# Antibody Fv mutants against 50S ribosomal protein L17

Target, 50S ribosomal protein L17 from Candidatus Niyogibacteria: MRHRKKGRKFGRVRKTRKAFLKSVLRSFVERGKIETTLARAKTVGSLAEKLVTKAKKGGLSKRREIMFWLTPSQTSKILEISQAFKNRRGGYTRITRTRRREHDKAEMAILEFVK

Starting Fv, with heavy (HC) and light (LC) chains each numbered sequentially: VH: EVQLQESGPSLVKPSQTLSLTCSVTGDYDIFRSRSWIRKFPGNKLEYMGYITYDGDAEYHPSLKSRISITRDTSKNQYYLQLNSVTTEDTATYYCARIFQLYWGQGTSVTVSS VL: DIVLTQSPATLSVTPGDSVSLSCRASQSLSGFLHWYQQKSHESPRLLIKYVNELSSGIPSRFSGSGSGTDFTLSINSVETEDFGMYFCQQIIQWISTFGGGTKLEIK

A model of the two together, with the target as the first chain:
Amino acid sequence: MRHRKKGRKFGRVRKTRKAFLKSVLRSFVERGKIETTLARAKTVGSLAEKLVTKAKKGGLSKRREIMFWLTPSQTSKILEISQAFKNRRGGYTRITRTRRREHDKAEMAILEFVK
Amino acid sequence: EVQLQESGPSLVKPSQTLSLTCSVTGDYDIFRSRSWIRKFPGNKLEYMGYITYDGDAEYHPSLKSRISITRDTSKNQYYLQLNSVTTEDTATYYCARIFQLYWGQGTSVTVSS
Amino acid sequence: DIVLTQSPATLSVTPGDSVSLSCRASQSLSGFLHWYQQKSHESPRLLIKYVNELSSGIPSRFSGSGSGTDFTLSINSVETEDFGMYFCQQIIQWISTFGGGTKLEIK
């Protein structure tokens, strides 16, 4: 009877990790600039650039792909952001290393949209 | 707090050019896109066009031949120019952020001799 | 072009009544619809964004619902300040369109 607990924990950990990644990405799209770990900045930055590329291509299909990650409100924000990059062919974000976080020594970085 | 304020003449003669300014304060989002919308007598709303941060503009097809939307980013100002106006262009003109999350006060424009 | 049809054109009610305003789209909007209130001599005020998100500062007696092509703005217990024009807007297109409006007036 106890083996089901391990399966549910593993499944919740996977869903929790994906939900956390969506949360960080959503915060980045709303604010345009976040401080997070370097590893998260690289992952979220890559995702955000893919969403900008989809938003530039346009159409309902691309809008649905963006909405997998973002709310309708956040989708409108990424669509607006993508128009600022209409004449640019990538490199929509920048990562700037800052300091190590004292308690766990994590490398921290600022992720931001370029201008 | 975001504020958008339209300004310009309240009366324009037929065949002249209508020129309006939208002044924006409190919106520090670097991806600012602005739109112009008008409300005719009888409460009909028409989306006229928008301009992106990059300076590219898109217009309603019915206005494309006589409309221009421009900006001066150093002043945080956005401009509407509508050429060859007729009495049918009498309306209240609004600026707004794209996707219309907030609107200006509006400015009433009458086109008559 | 996406046509938005609002009904009724005029709705006469007594303060305290609960009402529903309809907006129907000629195509699916995928959640890209806003509701506005406009009182005489004022600019439009955003009430509901993206079908069902209450805008900041808007009383909870306002709510939005719907999907696909059919959308509803509901006002529970209309107050005297609520009389005026109500518009829906689709924002699925970059050059968007508006409904013709519903006038909410005192009976």
């Amino acid at each position: 009877m106890r083996h089901r607990k391990k399966g549910r924990k593993f499944g919740r950990v996977r869903k929790t990790r994906k939900a956390f990644l969506k949360s960080v990405l959503r915060s980045f799209v709303e604010r345009g600039k976040i401080e997070t770990t370097l590893a998260r900045a690289k992952t979220v930055g890559s995702l955000a650039e893919k969403l900008v590329t989809k938003a530039k291509k346009g159409g309902l299909s691309k809008r649905r792909e963006i909405m997998f990650w973002l709310t309708p409100s956040q989708t409108s924000k990424i669509l607006e952001i993508s128009q600022a990059f209409k004449n640019r062919r990538g490199g929509y974000t920048r990562i700037t290393r800052t300091r190590r976080r004292e308690h766990d020594k994590a490398e921290m970085a600022i992720l931001e949209f370029v201008k | 707090e975001v504020q958008l304020q339209e300004s310009g003449p309240s009366l324009v003669k037929p065949s002249q050019t209508l020129s309006l300014t939208c002044s924006v304060t409190g919106d520090y989002d670097i991806f600012r896109s602005r739109s112009w919308i008008r409300k005719f007598p009888g409460n009909k709303l028409e989306y006229m066009g928008y301009i992106t941060y990059d300076g590219d503009a898109e217009y309603h097809p019915s206005l494309k031949s006589r409309i221009s939307i421009t900006r001066d980013t150093s002043k945080n100002q956005y401009y509407l120019q509508l050429n060859s106006v007729t009495t049918e262009d009498t309306a209240t003109y609004y600026c707004a952020r794209i996707f219309q999350l907030y609107w200006g006060q509006g400015t009433s424009v009458t086109v008559s001799s | 072009d996406i046509v938005l049809t609002q009904s009724p054109a005029t709705l006469s009610v007594t303060p305290g009544d609960s009402v529903s305003l309809s907006c129907r789209a000629s195509q699916s909007l995928s959640g890209f619809l806003h509701w506005y209130q406009q009182k005489s001599h004022e600019s439009p005020r955003l009430l509901i964004k993206y079908v069902n998100e209450l805008s900041s500062g808007i009383p909870s007696r306002f709510s939005g619902s719907g999907s696909g092509t059919d959308f509803t703005l509901s006002i529970n217990s209309v107050e005297t300040e609520d009389f005026g024009m109500y518009f829906c807007q689709q924002i699925i297109q970059w050059i968007s369109t508006f409904g013709g409006g519903t006038k909410l007036e005192i009976k």

All structures here were modelled, so every effect on binding should be read as a prediction, not a measurement.

## 1. HC F99L

HC F99L made the modelled interaction much weaker. In CDR-H3, F99 had rested against the target's helical residues S76 and L79. Leucine is also hydrophobic but lacks a broad, flat ring. The mutant had no reliable pose to show what went wrong, and the starting design remained the incumbent.

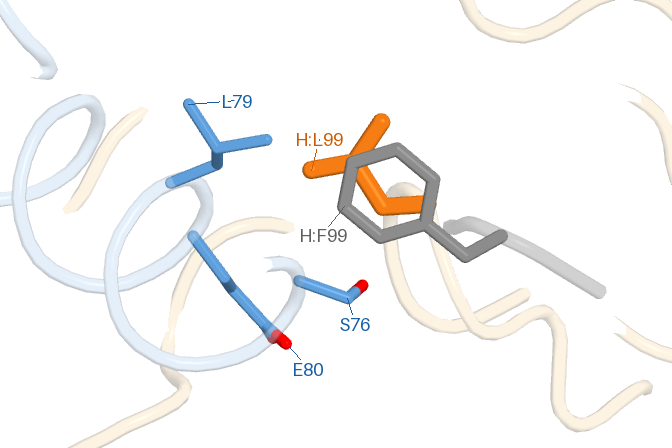
HC F99L near target S76, L79 and E80, with the old side chain gray, the new one orange and target residues blue. Dashes in these pictures mark polar contacts in a single prediction; a bond that most other predictions lack is treated as absent in the text.

## 2. HC D54E, LC F32Y and LC I92V

Together, HC D54E, LC F32Y and LC I92V had a strongly negative predicted effect and were discarded. HC D54 had only grazed the target, but LC F32 had lain against target R63, M67 and T75, and LC I92 against L60. An added hydroxyl or a shorter side chain may have upset that packing, though no dependable complex emerged.

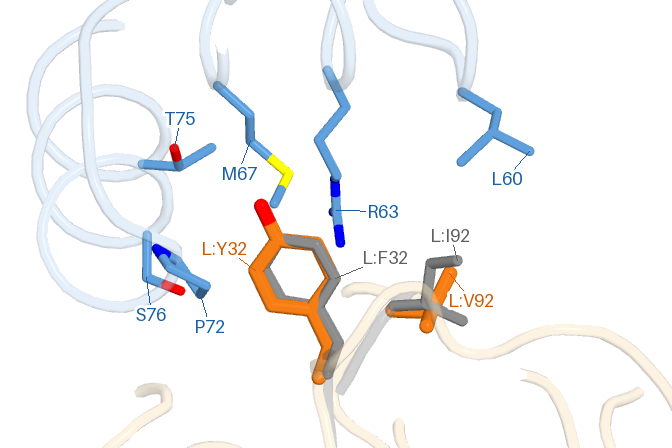
LC F32Y and I92V laid onto the earlier pose, near target L60, R63, M67 and T75.

## 3. LC G31Y, F32Y and W94Q

With LC G31Y, F32Y and W94Q, the modelled interaction became far weaker, and the incumbent stayed. The swaps added bulk near target P72 and removed the indole that had covered target L79 and Q83. The pose was too uncertain to interpret. F32Y had now appeared in two such mutants, but never alone.

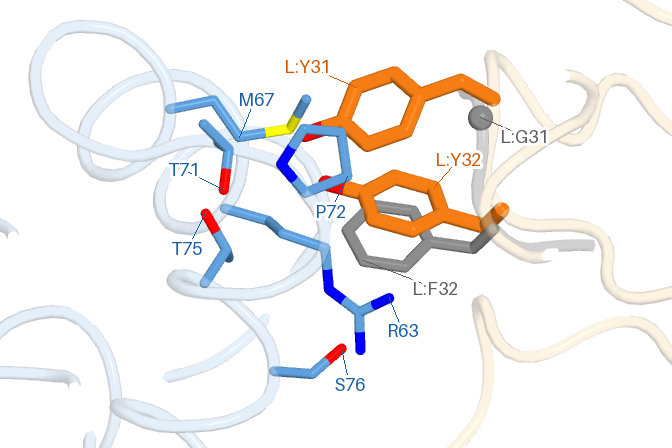
LC G31Y and F32Y laid onto the earlier pose, near target R63, M67, P72 and T75.

## 4. HC R32S

The predicted effect of HC R32S was positive, and this mutant became the incumbent. Both arginine and serine merely brushed target E80 from CDR-H1, so the contacts did not explain the gain. Removing a positive charge near target K77 may have helped.

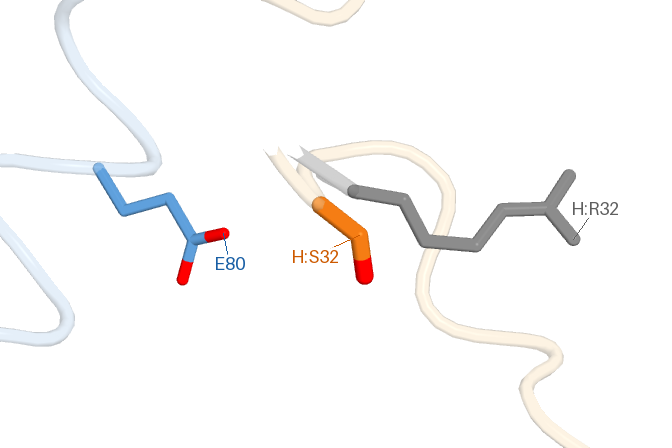
HC R32S beside target E80.

## 5. HC D56T and LC I92F

Pairing HC D56T with LC I92F strengthened the modelled interaction, and both were kept. In CDR-H2, threonine gave up the aspartate's salt bridge to target K86. In CDR-L3, phenylalanine preserved the backbone hydrogen bond to target R63 and packed against both R63 and L60. Better nonpolar coverage plausibly outweighed the lost charge pair, although neither swap was isolated.

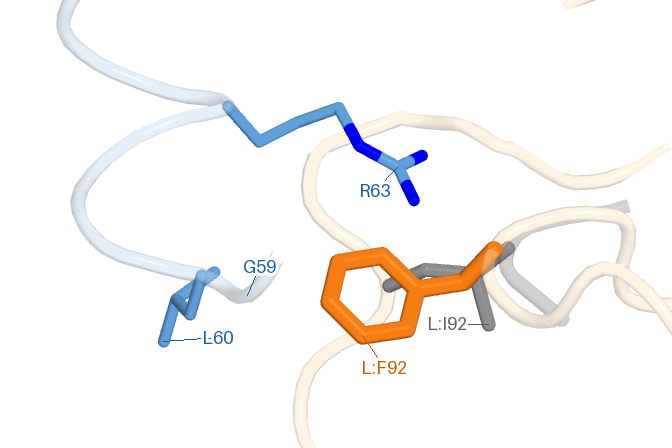
LC I92F near target G59, L60 and R63.

## 6. HC D29K and F99A

HC D29K with F99A had a large negative predicted effect and was dropped. Lysine replaced the acidic partner of target K77 with a like charge, while alanine removed the ring lying on target S76. Either could have hurt, and the mutant could not be placed with confidence.

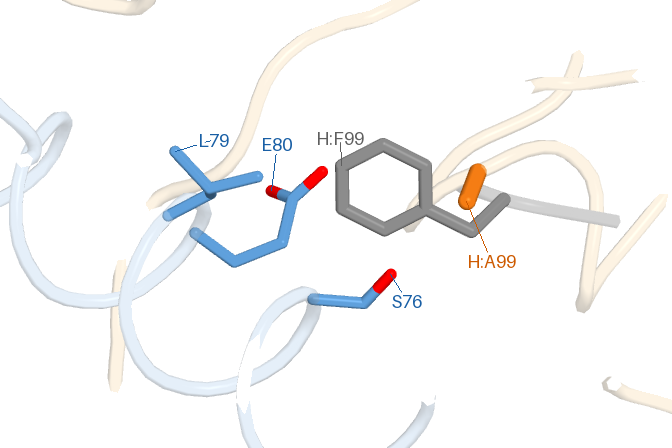
HC F99A near target S76, L79 and E80.

## 7. HC T56N

HC T56N left the modelled interaction essentially unchanged, so threonine stayed. Both small polar residues only skimmed K86 in a target loop, which suggested little preference between them.

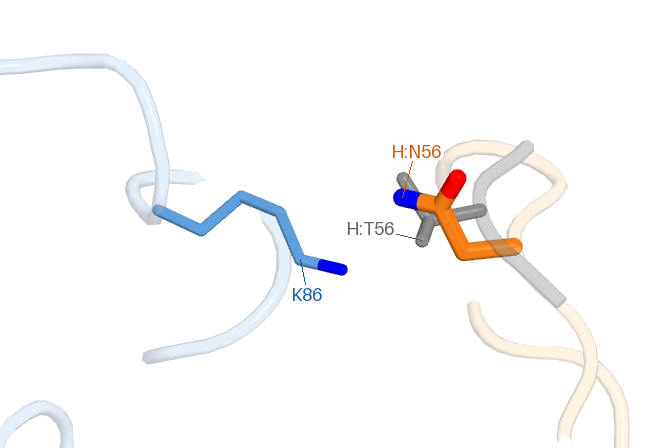
HC T56N beside target K86.

## 8. HC F31I

After HC F31I, the modelled interaction was weaker, and the swap was rejected. The CDR-H1 phenylalanine had spanned target I81 and A84 on a helix and F113 on a strand. Isoleucine kept only A84, suggesting that a shorter, branched side chain covered this hydrophobic patch poorly.

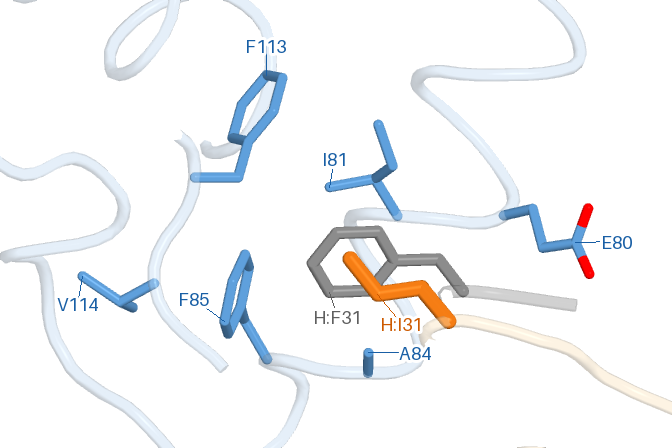
HC F31I near target I81, A84, F85 and F113.

## 9. HC F31L, HC I98H and LC Y50H

For HC F31L, HC I98H and LC Y50H, the predicted effect was negative, and the incumbent held. Leucine likewise lost target I81 and F113. HC H98 remained marginal at target E80, and LC H50 reproduced the tyrosine's packing on target P72 and S73 and its hydrogen bond to S76. HC 31 was the likeliest cause, though LC F32 also slipped off target P72.

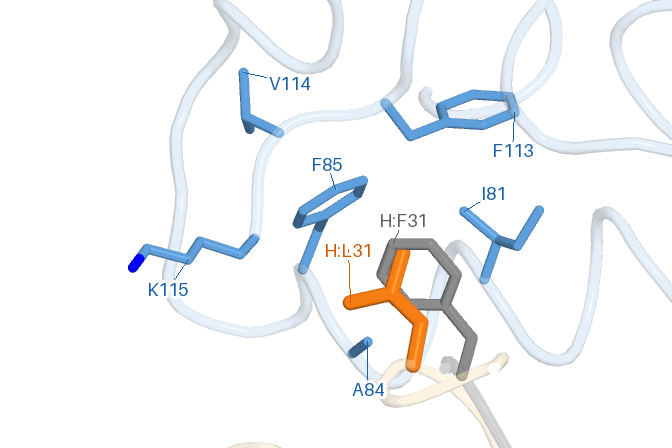
HC F31L near target I81, A84 and F113.

## 10. HC S33T, HC D54S and LC W94M

Combining HC S33T, HC D54S and LC W94M gave a stronger modelled interaction and a new incumbent. HC T33 retained the backbone hydrogen bond to target E80 and added another. HC S54 hydrogen-bonded to the backbone of target A84, which aspartate had hardly engaged. LC M94 stayed on target Q83 while trading L79 for E80.

Nearby, HC Y50 gained a hydrogen bond to target Q83, and HC T52 settled against A84. Small hydroxyl side chains seemed to suit this stretch of helix, but no single swap could take the credit.

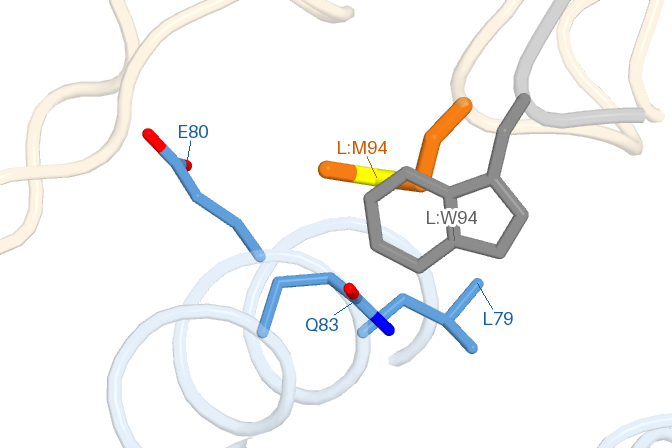
LC W94M near target L79, E80 and Q83.

## 11. HC Y50D and LC Y50M

The modelled interaction weakened sharply with HC Y50D and LC Y50M, and neither was kept. Each tyrosine had combined packing with a hydrogen bond, the HC one to target Q83 and the LC one to target S76. Aspartate is much shorter and methionine has no hydroxyl, so both roles were probably compromised, though no trustworthy pose was available.

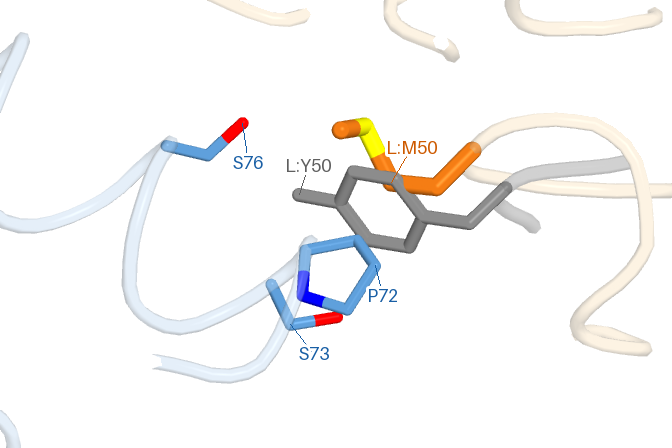
LC Y50M near target P72, S73 and S76.

## 12. HC D29E

The predicted effect of HC D29E was neutral, and aspartate was retained. Glutamate made no steady target contact, losing the salt bridge to K77 but also the unfavorable closeness to E80. HC R97 no longer sat close to target K77 either. These changes may have cancelled out.

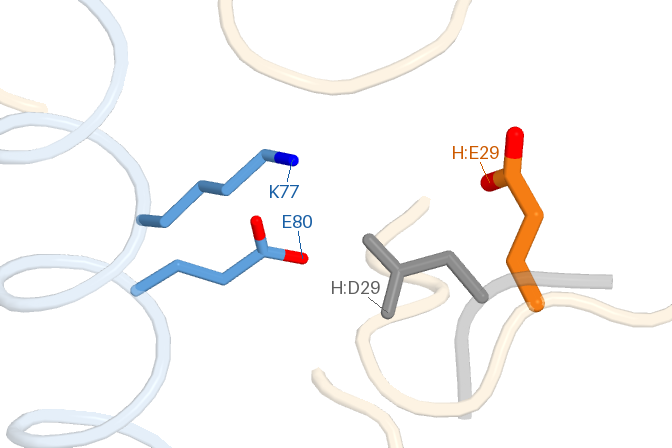
HC D29E near target K77 and E80.

## 13. HC F31L and LC Y50N

HC F31L plus LC Y50N weakened the modelled interaction and was set aside. This time leucine still reached target I81 and F113, so lost reach could not explain every result at HC 31. Asparagine hydrogen-bonded to target S73 instead of S76 and packed only on P72. LC F32 also lost target P72, and LC M94 lost E80, suggesting a generally looser fit.

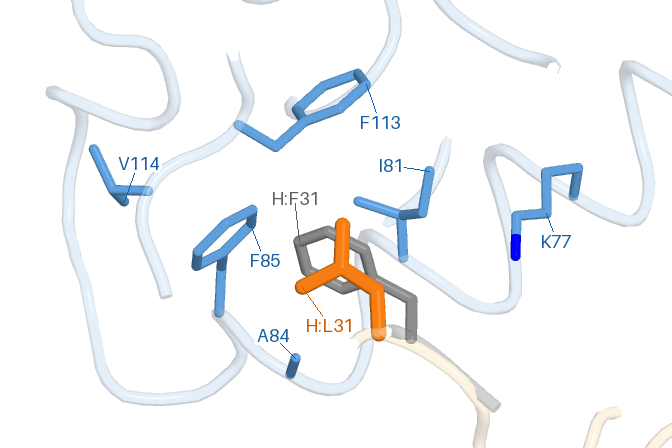
HC F31L near target I81, F85 and F113.

## 14. HC S32R, T33H and S54G

HC S32R, T33H and S54G produced a strongly negative predicted effect, leaving the incumbent in place. Arginine brought a positive charge close to target K77. Histidine still touched target E80 but lost the threonine's hydrogen bonds, and glycine let go of target A84. Neighboring packing also fell away, consistent with the hydroxyl residues having helped seat the HC on the helix.

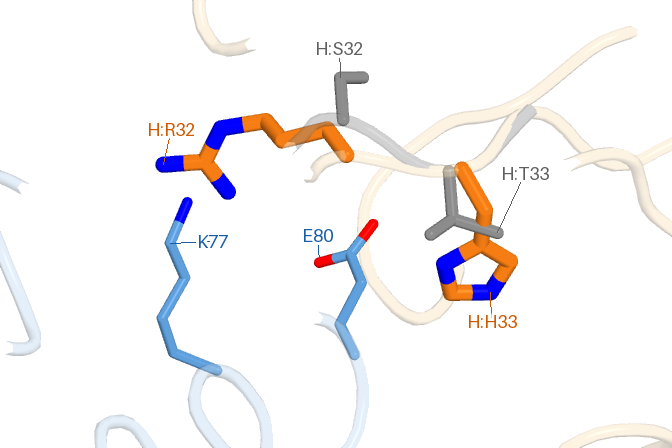
HC T33H and S32R near target K77 and E80.

## 15. HC F99R and LC F92Q

With HC F99R and LC F92Q, the modelled interaction stayed about level, and the mutant was not adopted. Arginine packed on target E80 instead of S76. Glutamine kept the backbone hydrogen bond to target R63 but lost the packing on L60 and R63. HC R97 left both target E80 and K77, and LC Y50 lost its hydrogen bond to S76. The contacts did not clearly explain why so many losses were tolerated.

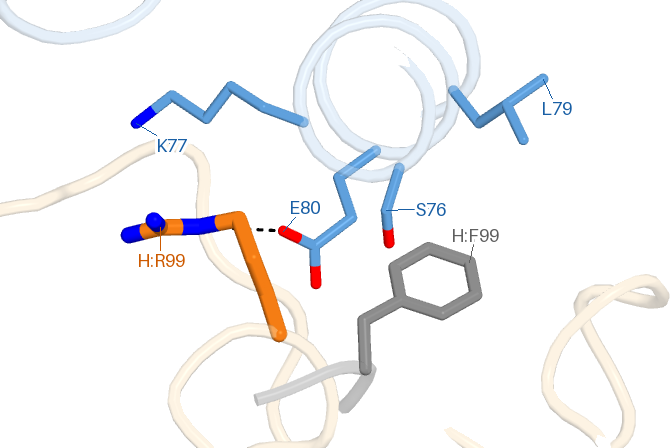
HC F99R near target S76, K77, L79 and E80.

## 16. HC F99P and LC F92L

The predicted effect of HC F99P with LC F92L was negative, so both were discarded. Proline had no lasting target contact, and HC R97 lost its salt bridge to target E80. Leucine kept only the backbone hydrogen bond to target R63. Since the previous mutant had tolerated similar losses at LC 92 and HC 97, the short, rigid proline was the more likely cause.

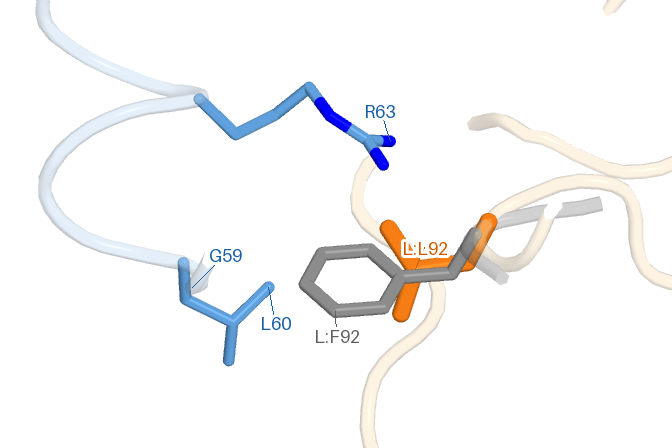
LC F92L near target G59, L60 and R63.

## 17. HC F99L and LC S30L

HC F99L together with LC S30L made the modelled interaction stronger, and the pair entered the incumbent. In CDR-L1, serine had scarcely reached target L60 and M67. Leucine packed on both and on R63 and R64, whose long side chains offer nonpolar surface despite their charged tips. HC L99 touched target S76 and E80, while HC R97 lost its salt bridge to E80.

F99L alone had been strongly negative in the starting design. The new LC packing may have compensated for it, or the intervening swaps may have made leucine acceptable.

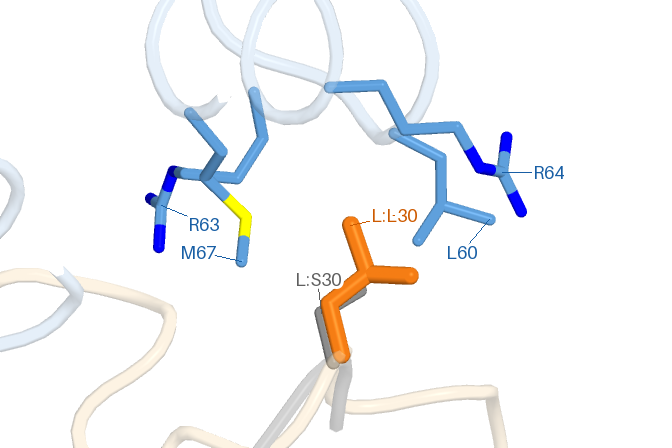
LC S30L near target L60, R63, R64 and M67.

## 18. HC I30D and S32R

HC I30D and S32R had no appreciable predicted effect and were not carried forward. Aspartate added a salt bridge to target K115. Arginine formed one with target E80 but also pressed against the like-charged K77, which may have offset the new attractions.

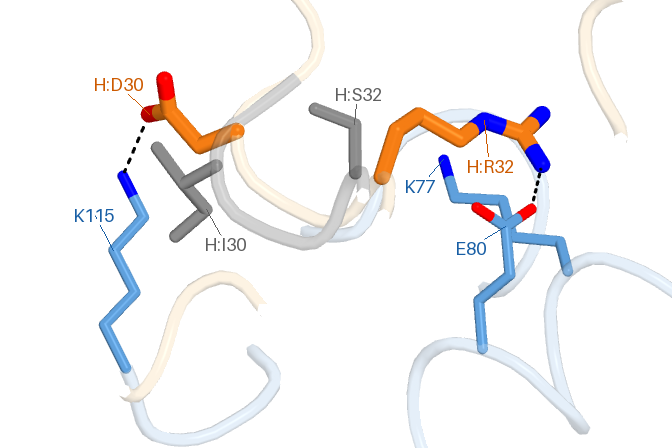
HC S32R and I30D near target K77, E80 and K115.

## The final design and the target's preferences

Mutant 17 was the best overall, with a confident pose and a far stronger modelled interaction than the starting design. It carried HC R32S, S33T, D54S, D56T and F99L, and LC S30L, I92F and W94M.

Final Fv: VH: EVQLQESGPSLVKPSQTLSLTCSVTGDYDIFSTRSWIRKFPGNKLEYMGYITYSGTAEYHPSLKSRISITRDTSKNQYYLQLNSVTTEDTATYYCARILQLYWGQGTSVTVSS VL: DIVLTQSPATLSVTPGDSVSLSCRASQSLLGFLHWYQQKSHESPRLLIKYVNELSSGIPSRFSGSGSGTDFTLSINSVETEDFGMYFCQQIFQMISTFGGGTKLEIK

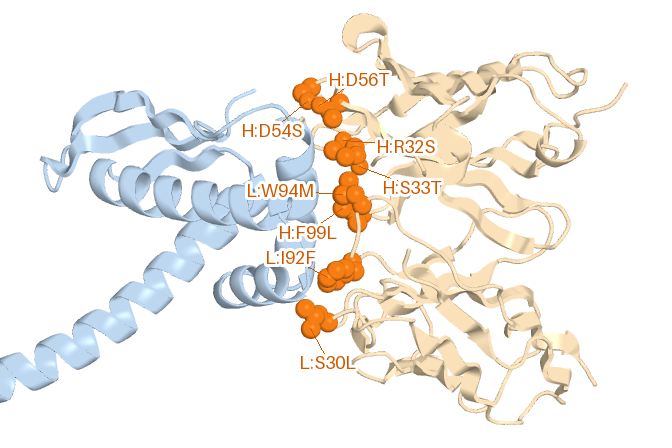
The final complex, with the target pale blue, the binder pale orange and side chains that differ from the start as orange spheres.

The predictions favored hydrophobic side chains on two target patches: leucine at LC 30 and phenylalanine at LC 32 and 92 over L60, R63, R64 and M67, and phenylalanine at HC 31 over I81, F85 and F113. Between them, they favored hydrogen bonds, from HC T33 to target E80, HC S54 to the A84 backbone, HC Y50 to Q83 and LC Y50 to S76. Much of this evidence came from combined swaps.

Salt bridges were less decisive in the models, since they could be lost without a net cost or gained without a net benefit. HC 99 depended on context, with leucine and arginine accommodated only alongside other swaps. The predictions argued against smaller aliphatic residues at HC 31 and, less certainly, against alanine or proline at HC 99, tyrosine at LC 32, replacing either Y50, and extra positive charge beside target K77.